Shaping a helical minibinder against pyrrolidone-carboxylate peptidase

This site on pyrrolidone-carboxylate peptidase from Bacillus amyloliquefaciens posed a problem of mixed chemistry. Hydrophobic side chains lay among charged residues and exposed loop backbone, so a binder had to cover nonpolar surface while leaving polar groups with either water or a new partner. The binding effects described here, like the structures behind them, came from computation and were not measured.

Target sequence: MEKKVLLTGFDPFGGETVNPSWEAVKRLNGAAEGPASIVSEQVPTVFYKSLAVLREAIKKHQPDIIICVGQAGGRMQITPERVAINLNEARIPDNEGNQPVGEDISQGGPAAYWTGLPIKRIVEEIKKEGIPAAVSYTAGTFVCNHLFYGLMDEISRHHPHIRGGFIHIPYIPEQTLQKSAPSLSLDHITKALKIAAVTAAVHEDDIETGGGELH

Starting binder, 74 residues: SDDDAADDAEDEADIKQMQVDNPEDIEYLRILERYAQKKKAKTSDPKELRLLNRIERMAKKELEHAREQAEARQ

Predicted starting complex, target first:
């Protein structure tokens, strides 16, 4: 059964002219592979507004699976995130000057959400293609975690059938020409995110057919 | 408990595979530990307490692992 996968990436931030999270997911817009049919949307690197744009994208696309993607500079691996915490704690302002400190993302909401994605399977499938990946518990307290927590809270409250989560990606080489930091090519990042979308879709397809111990 | 031991074994396997060595991730782990401690003090829900305890233990272990990796690179 075909599954619609919504991928999101962020707009440029911090004086950068590109954000690899958007550049990668943009390339996958309209792609289909196995049970996965991919649509992509850009979200602003702005507290509150990023979640508002995500809600509109959910309404527009009616996805079965949502994977939000952001950049975590300094990491060596593609990192699906395990846990989102209910905290905005920004050390720097976002693209519109917001800098929340000690702020609950959802007042009275749960302290944390686990991912709804099959992140261990995703890591395994990415590594089979020679691309470094690992599960992360360190989603941060900036706009990326804000979107991750907000996604899971939106799913929990309004779309319990959707499976959702967040993947952080490293720098691309072009961002590391003047700094000593690890990077992965945009081609490898794009391939890893396609694998993540397909793996998430296959897992749900296996559940719906009632059968596969293996895919 | 037996459930805590299974959770910890899963988390340890994940921690060993992720290479946390940049200042931002390390700083976040300190924030995460403090966050879990603070939230535990404010909740009586047993399921939430168990989740927060797991998060705190994981953050402490990952910080320790990051320090060990830094020492090995010397």
């Amino acid at each position: 059964m075909e599954k619609k996968v919504l991928l999101t990436g962020f707009d440029p931030f911090g004086g950068e002219t590109v954000n690899p999270s958007w550049e990668a997911v943009k390339r996958l817009n309209g792609a289909a592979e196995g049970p996965a049919s991919i649509v992509s949307e850009q979200v602003p690197t702005v507290f509150y507004k990023s979640l508002a744009v995500l809600r509109e994208a959910i309404k527009k696309h009616q996805p079965d699976i949502i994977i939000c993607v952001g950049q975590a500079g300094g990491r060596m691996q593609i990192t699906p995130e395990r846990v989102a915490i209910n905290l905005n704690e920004a050390r720097i302002p976002d693209n519109e000057g917001n800098q929340p400190v000690g702020e609950d993302i959802s007042q009275g909401g749960p302290a944390a959400y686990w991912t709804g994605l099959p992140i261990k399977r995703i890591v395994e499938e990415i590594k089979k293609e020679g691309i470094p990946a690992a599960v992360s518990y360190t989603a941060g307290t900036f706009v990326c975690n804000h979107l991750f927590y907000g996604l899971m809270d939106e799913i929990s409250r309004h779309h319990p059938h959707i499976r959702g989560g967040f993947i952080h990606i490293p720098y691309i080489p072009e961002q590391t020409l003047q700094k000593s930091a690890p990077s992965l090519s945009l081609d490898h990042i794009t391939k890893a995110l396609k694998i993540a979308a397909v793996t998430a879709a296959v897992h749900e397809d296996d559940i719906e057919t009632g059968g596969g111990e293996l895919h | 408990s037996d459930d805590d031991a299974a959770d910890d074994a899963e988390d340890e396997a994940d921690i060993k595979q992720m290479q946390v060595d940049n200042p931002e991730d390390i700083e976040y782990l300190r924030i995460l530990e403090r966050y879990a401690q603070k939230k535990k003090a404010k909740t009586s829900d047993p399921k939430e307490l168990r989740l927060l305890n797991r998060i705190e233990r994981m953050a402490k272990k990952e910080l320790e692992h990051a320090r060990e990796q830094a020492e090995a690179r010397q």

Each design was compared with its parent, the best design up to that point.

The combination of L32I, Q37K and K60R was predicted to be harmless, and the parent stayed. In the binder's second helix, Ile32 touched the target's Ile85 as leucine had and also reached Thr138, suggesting that either isomer could cover this patch. Binder positions 37 and 60 had no lasting contact with the target before or after.

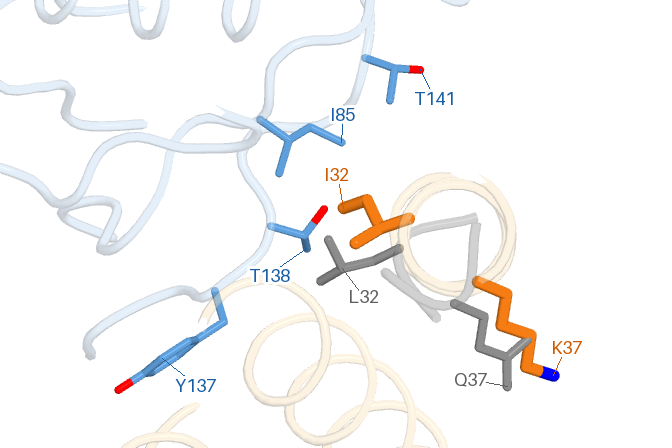
L32I and Q37K are shown with target Ile85 and Thr138, with old side chains in gray, new ones in orange and target residues in blue. Only one of the repeated predictions is pictured each time, with dashes for its possible hydrogen bonds; the discussion ignores those that don't recur across predictions.

M18Q alone brought no predicted change and was set aside. Met18, in the loop after the binder's first helix, had rested against target Arg75, Thr79, Ala134 and Ser136. Glutamine exchanged that packing for a hydrogen bond to the backbone of target Val135, which may have compensated.

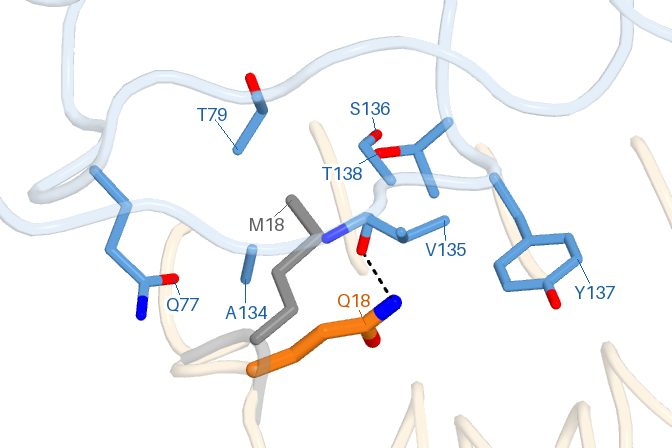
M18Q is shown with target Thr79, Ala134, Val135 and Ser136.

Together, I31D, K39F and E48M gave a slight predicted loss. The binder's new Asp31 formed a salt bridge with target Arg91, but Phe39 lost lysine's bridge to target Asp104. In the third helix, Met48 lay against target Pro110 and Ala111 without glutamate's hydrogen bond to the Ala111 backbone. The polar contacts surrendered may have outweighed those gained.

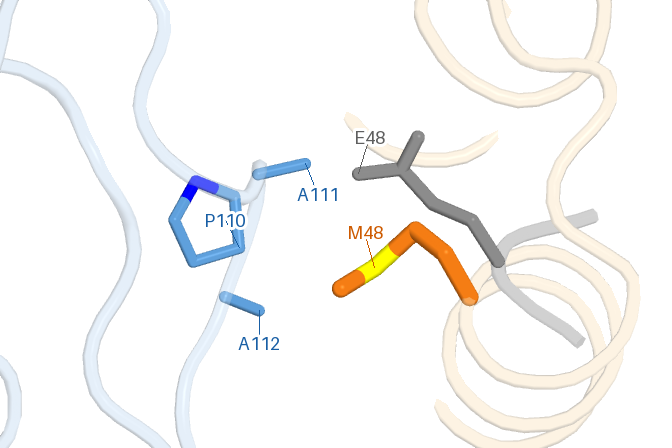
E48M is shown beside target Pro110, Ala111 and Ala112.

A design carrying N22Y, Y28N and E48V was predicted to be neutral and was not kept. Binder Tyr22 settled against target Gly73 and Gly74, while binder Val48 left target Ala111 for His215. In the second helix, Tyr28 had covered target Ile85, Thr138, Gly140 and Thr141. The smaller asparagine retained Thr138 and Gly140 and hydrogen-bonded to target Arg91. A flat result like this could have concealed opposing effects.

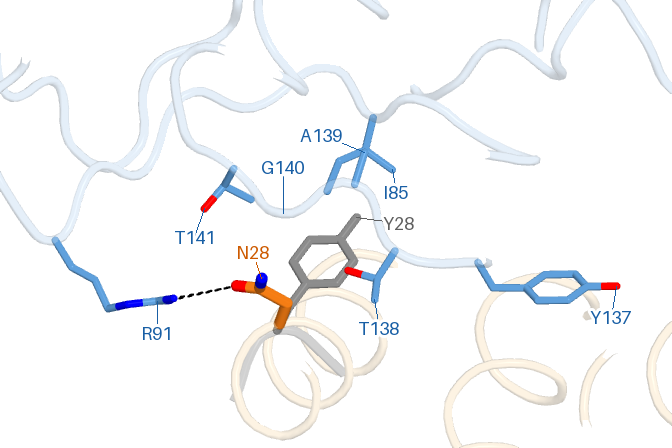
Y28N is shown with target Ile85, Arg91, Thr138 and Gly140.

Y28D on its own was predicted to be helpful, and this design became the parent. Aspartate kept only target Gly140 from tyrosine's broad footprint, but it formed a salt bridge with target Arg91, which gave up its bridge to binder Glu27. A short polar partner for that arginine apparently suited position 28 better than a large ring did.

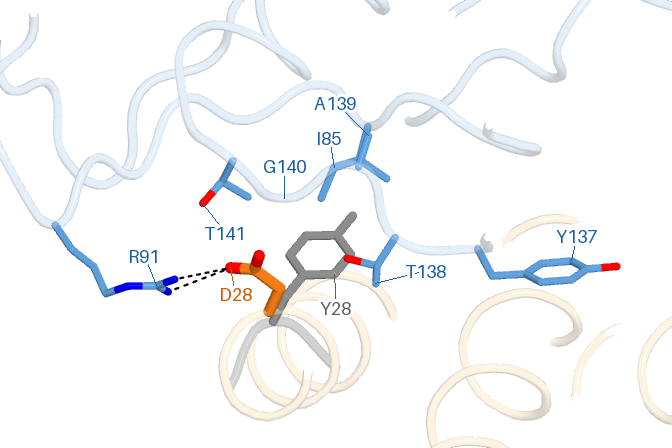
Y28D is shown with target Ile85, Arg91, Thr138 and Gly140.

Adding D28N, Y35F and L51I made no predicted difference, so the parent stood. Binder Asn28 replaced the salt bridge to target Arg91 with a hydrogen bond and picked up target Thr138. Binder Phe35 preserved the ring's packing but lacked the hydroxyl that had bonded to the backbone of target Asn86 and Ala111. Binder Ile51 only grazed target Ala112 and Trp114, where leucine had sat closely.

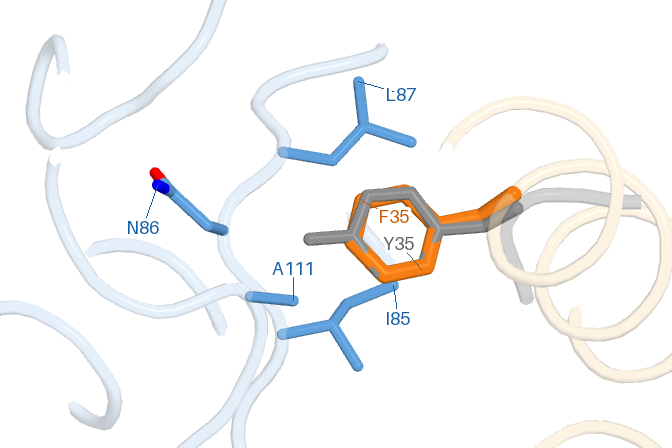
Y35F is shown among target Ile85, Asn86, Leu87 and Ala111.

D28N with L32M and M58A produced a slight predicted gain, and all three were carried forward. Binder Asn28 again hydrogen-bonded to target Arg91 and touched Thr138 and Gly140. At binder position 32, contact shifted from target Ile85 to Tyr137 and Thr138, while Ala58 in the third helix kept target Tyr137 but no longer reached Trp114. The small benefit could not be assigned to any one substitution.

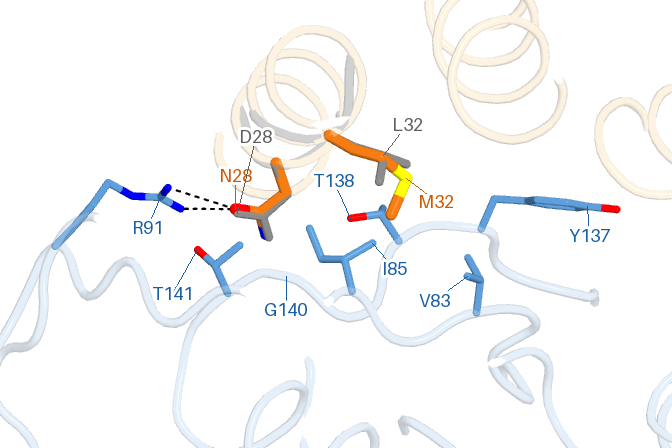
D28N and L32M are shown with target Ile85, Arg91, Tyr137 and Thr138.

A6T was predicted to be harmless but was not adopted. Neither alanine nor threonine at this position in the binder's first helix engaged the target consistently, which probably explained the indifference.

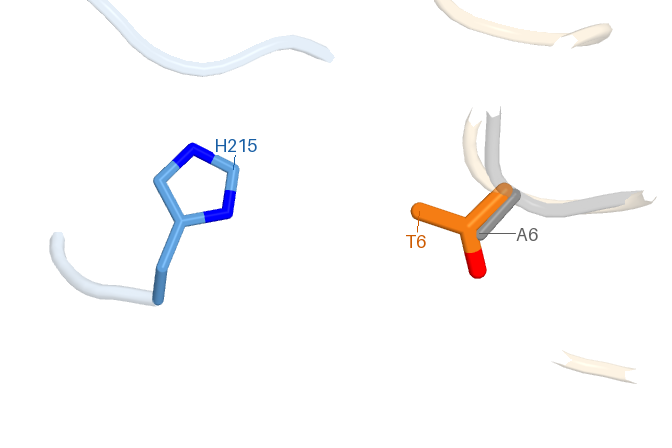
A6T is shown with target His215.

D11M, N28Q and K39Y led to a predicted loss. Met11, in the binder's first helix, still touched target Tyr137 but lost aspartate's hydrogen bond to it. Binder Gln28, one methylene longer than asparagine, bonded to target Thr141 instead of Arg91. Binder Tyr39 traded the salt bridge with target Asp104 for a hydrogen bond to the backbone of target Gly109. Each substitution broke a polar pairing, so any could have contributed.

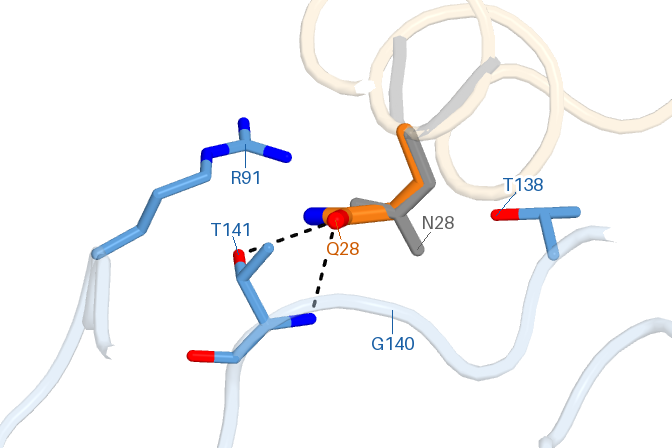
N28Q is shown with target Arg91, Thr138, Gly140 and Thr141.

The set E10D, Q17K and D25E was predicted to be harmful. Binder Gln17 had hydrogen-bonded to target Lys127, whereas lysine put one positive charge beside another. Binder Asp10 kept a salt bridge to target Lys120 but lay near the target's acidic Glu208, and binder Glu25 preserved the bridge to target Arg75. With those bridges intact, repulsion between like charges was a plausible cause.

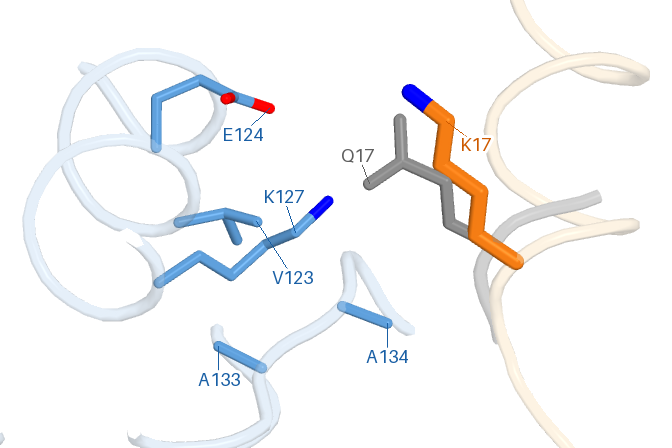
Q17K is shown near target Val123, Glu124 and Lys127.

For D11L, N28Q and R50L, the prediction was a loss. Binder Leu11 lay against target Tyr137 without a hydrogen bond, and binder Gln28 again left target Arg91 for Thr141. Binder Leu50 merely brushed target Leu214. The resemblance to the D11M design cast suspicion on positions 11 and 28 without separating them.

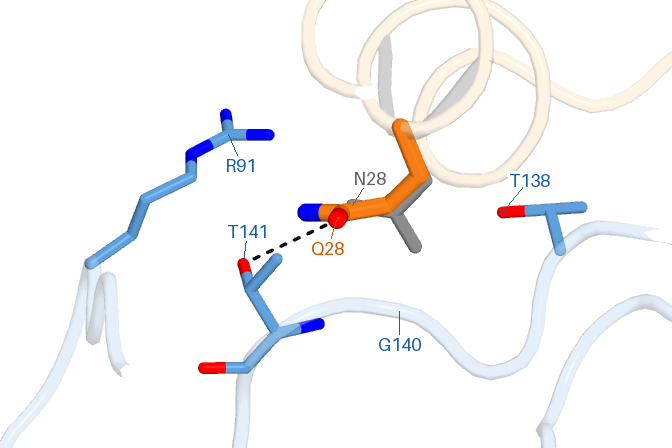
N28Q is shown beside target Arg91, Gly140 and Thr141.

Combining N22Q, N28Q and I55W caused a large predicted loss. Binder Gln22 lost touch with target Gly74, and binder Gln28 made only glancing contacts, with no bond to target Arg91. In the third helix, Trp55 spread over target Val83 and Ile85, where isoleucine had met just Val83. Binder Asp25 also lost its salt bridge to target Arg75. The bulky indole may have pushed the binder out of position, although it was never tried alone.

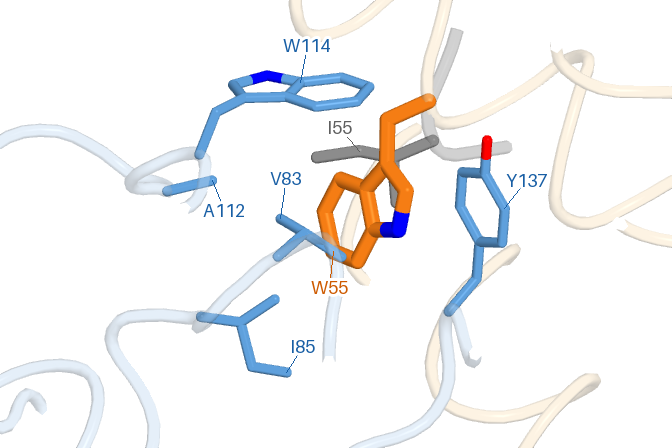
I55W is shown with target Val83, Ile85 and Trp114.

M18Y, I31A and K39Q were predicted to be harmless as a group, leaving the parent in place. Binder Tyr18 reproduced methionine's packing and added a hydrogen bond to target Arg75, while alanine at binder position 31 removed only marginal contacts. Binder Gln39 stayed on target Ala111 without the bridge to Asp104, so that bridge appeared dispensable in this setting.

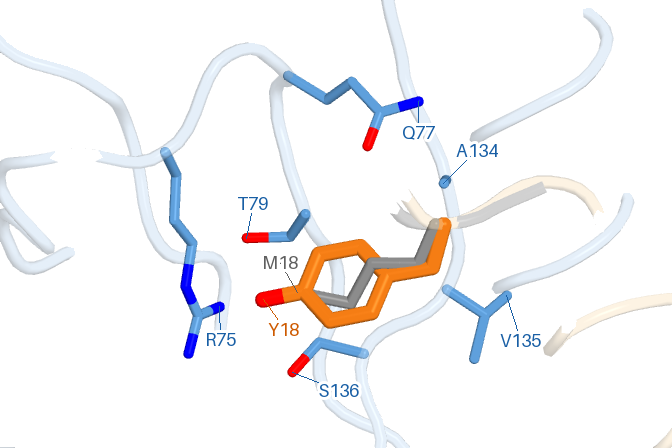
M18Y is shown with target Arg75, Thr79, Ala134 and Ser136.

Tried alone, Y35F gave neither a predicted gain nor a loss, and tyrosine stayed. Phenylalanine still lay against target Ile85, Asn86, Leu87 and Ala111, although the hydrogen bonds to the target backbone were gone. The ring therefore seemed to matter more than its hydroxyl. Interface hydrogen bonds often add little, because both partners must give up water to form them.

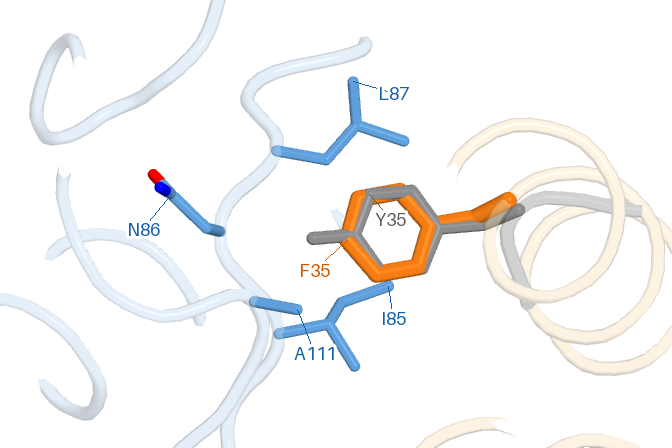
Y35F is shown against target Ile85, Asn86, Leu87 and Ala111.

D14N, M32L and L51T yielded a predicted gain and a new parent. Asp14, in the binder's first helix, had formed salt bridges with target Arg82 and Lys120. Asparagine gave these up, kept target Val135, and both touched and hydrogen-bonded to target Tyr137. Binder Leu32 returned to target Ile85, and binder Thr51 kept target Trp114 while losing Ala112. A neutral amide may have been cheaper to bury than a carboxylate, but the credit belonged to the three substitutions jointly.

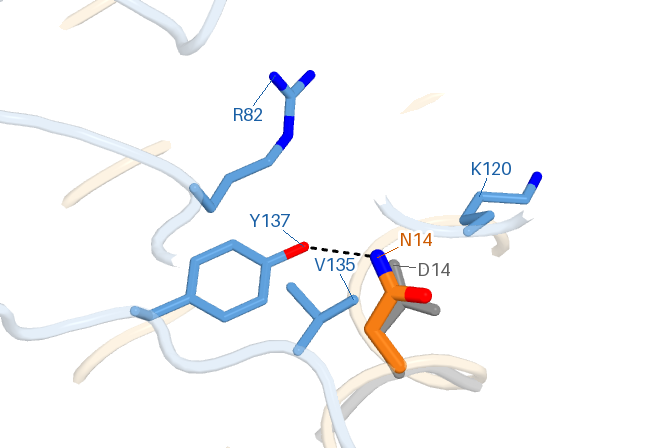
D14N is shown with target Arg82, Lys120, Val135 and Tyr137.

A design with Y35F, E48I and L52Q was predicted to be harmful. Binder Phe35 kept its packing, but binder Ile48 lost glutamate's hold on target Ala111, and binder Gln52 scarcely reached that alanine, which leucine had covered. Since Y35F alone had been neutral in the previous parent, the other two substitutions, or the combined loosening around Ala111, were likelier causes.

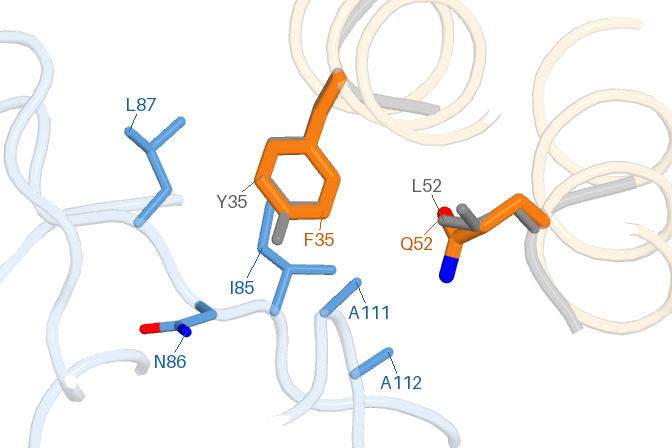
Y35F and L52Q are shown with target Ile85, Asn86, Ala111 and Ala112.

With D11F, N14W and I31S came a large predicted loss. The binder's Phe11 and Trp14 both touched target Tyr137, but neither kept its predecessor's hydrogen bond to it. Binder Gln17 also lost its bonds to target Gln77 and Lys127, while binder position 31 remained peripheral. The large rings may have unseated the first helix.

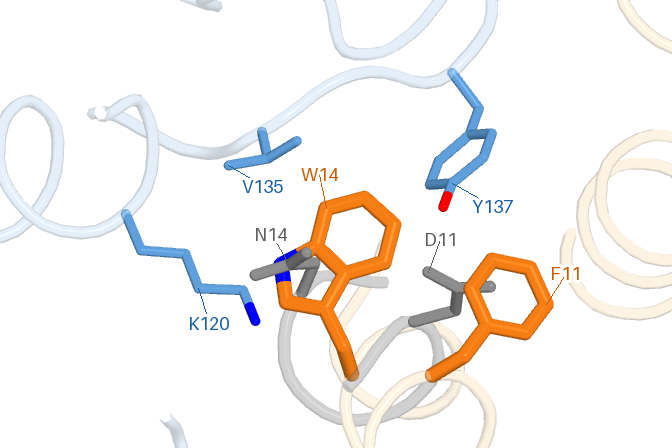
N14W and D11F are shown with target Lys120, Val135 and Tyr137.

The best design overall was the one produced by D14N, M32L and L51T. It differed from the start by D14N, Y28N, L51T and M58A, which amounted to a large predicted gain, and its interface was modelled with confidence.

Final binder: SDDDAADDAEDEANIKQMQVDNPEDIENLRILERYAQKKKAKTSDPKELRTLNRIERAAKKELEHAREQAEARQ

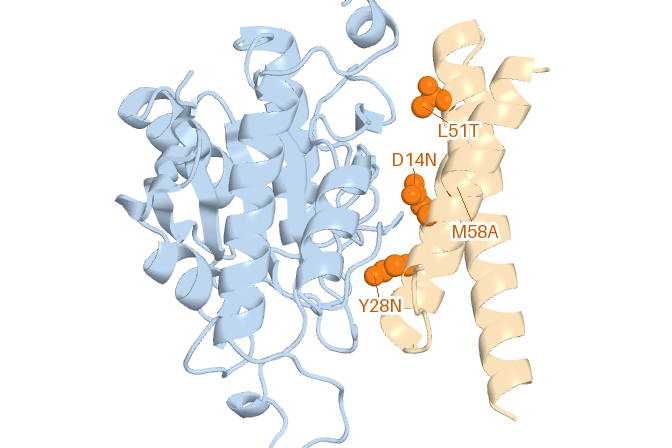
The final complex is shown with the target in pale blue, the binder in pale orange and side chains that differ from the start as orange spheres.

The predictions favored compact polar side chains at binder positions 11, 14 and 28: Asp11 and Asn14 to hydrogen-bond with target Tyr137, and aspartate or asparagine at 28 to engage target Arg91. Around these, the best design paired binder Gln17 with target Gln77 and Lys127, binder Asn22 with target Gly74, binder Asp25 with target Arg75, and binder Glu48 with the backbone of target Ala111. Its nonpolar contact included an aromatic ring at binder position 35 and medium-sized hydrophobic side chains at 29, 32, 52 and 55. Binder positions 18 and 32 accepted several side chains, and small ones sufficed at 51 and 58.

The evidence on what to avoid came from combined substitutions, so it was less certain for any single position. The predictions disfavored binders with a hydrophobic residue at 11, tryptophan at 14 or 55, a positive charge at 17 or the longer glutamine at 28, as well as those that let go of target Ala111 at positions 48 and 52.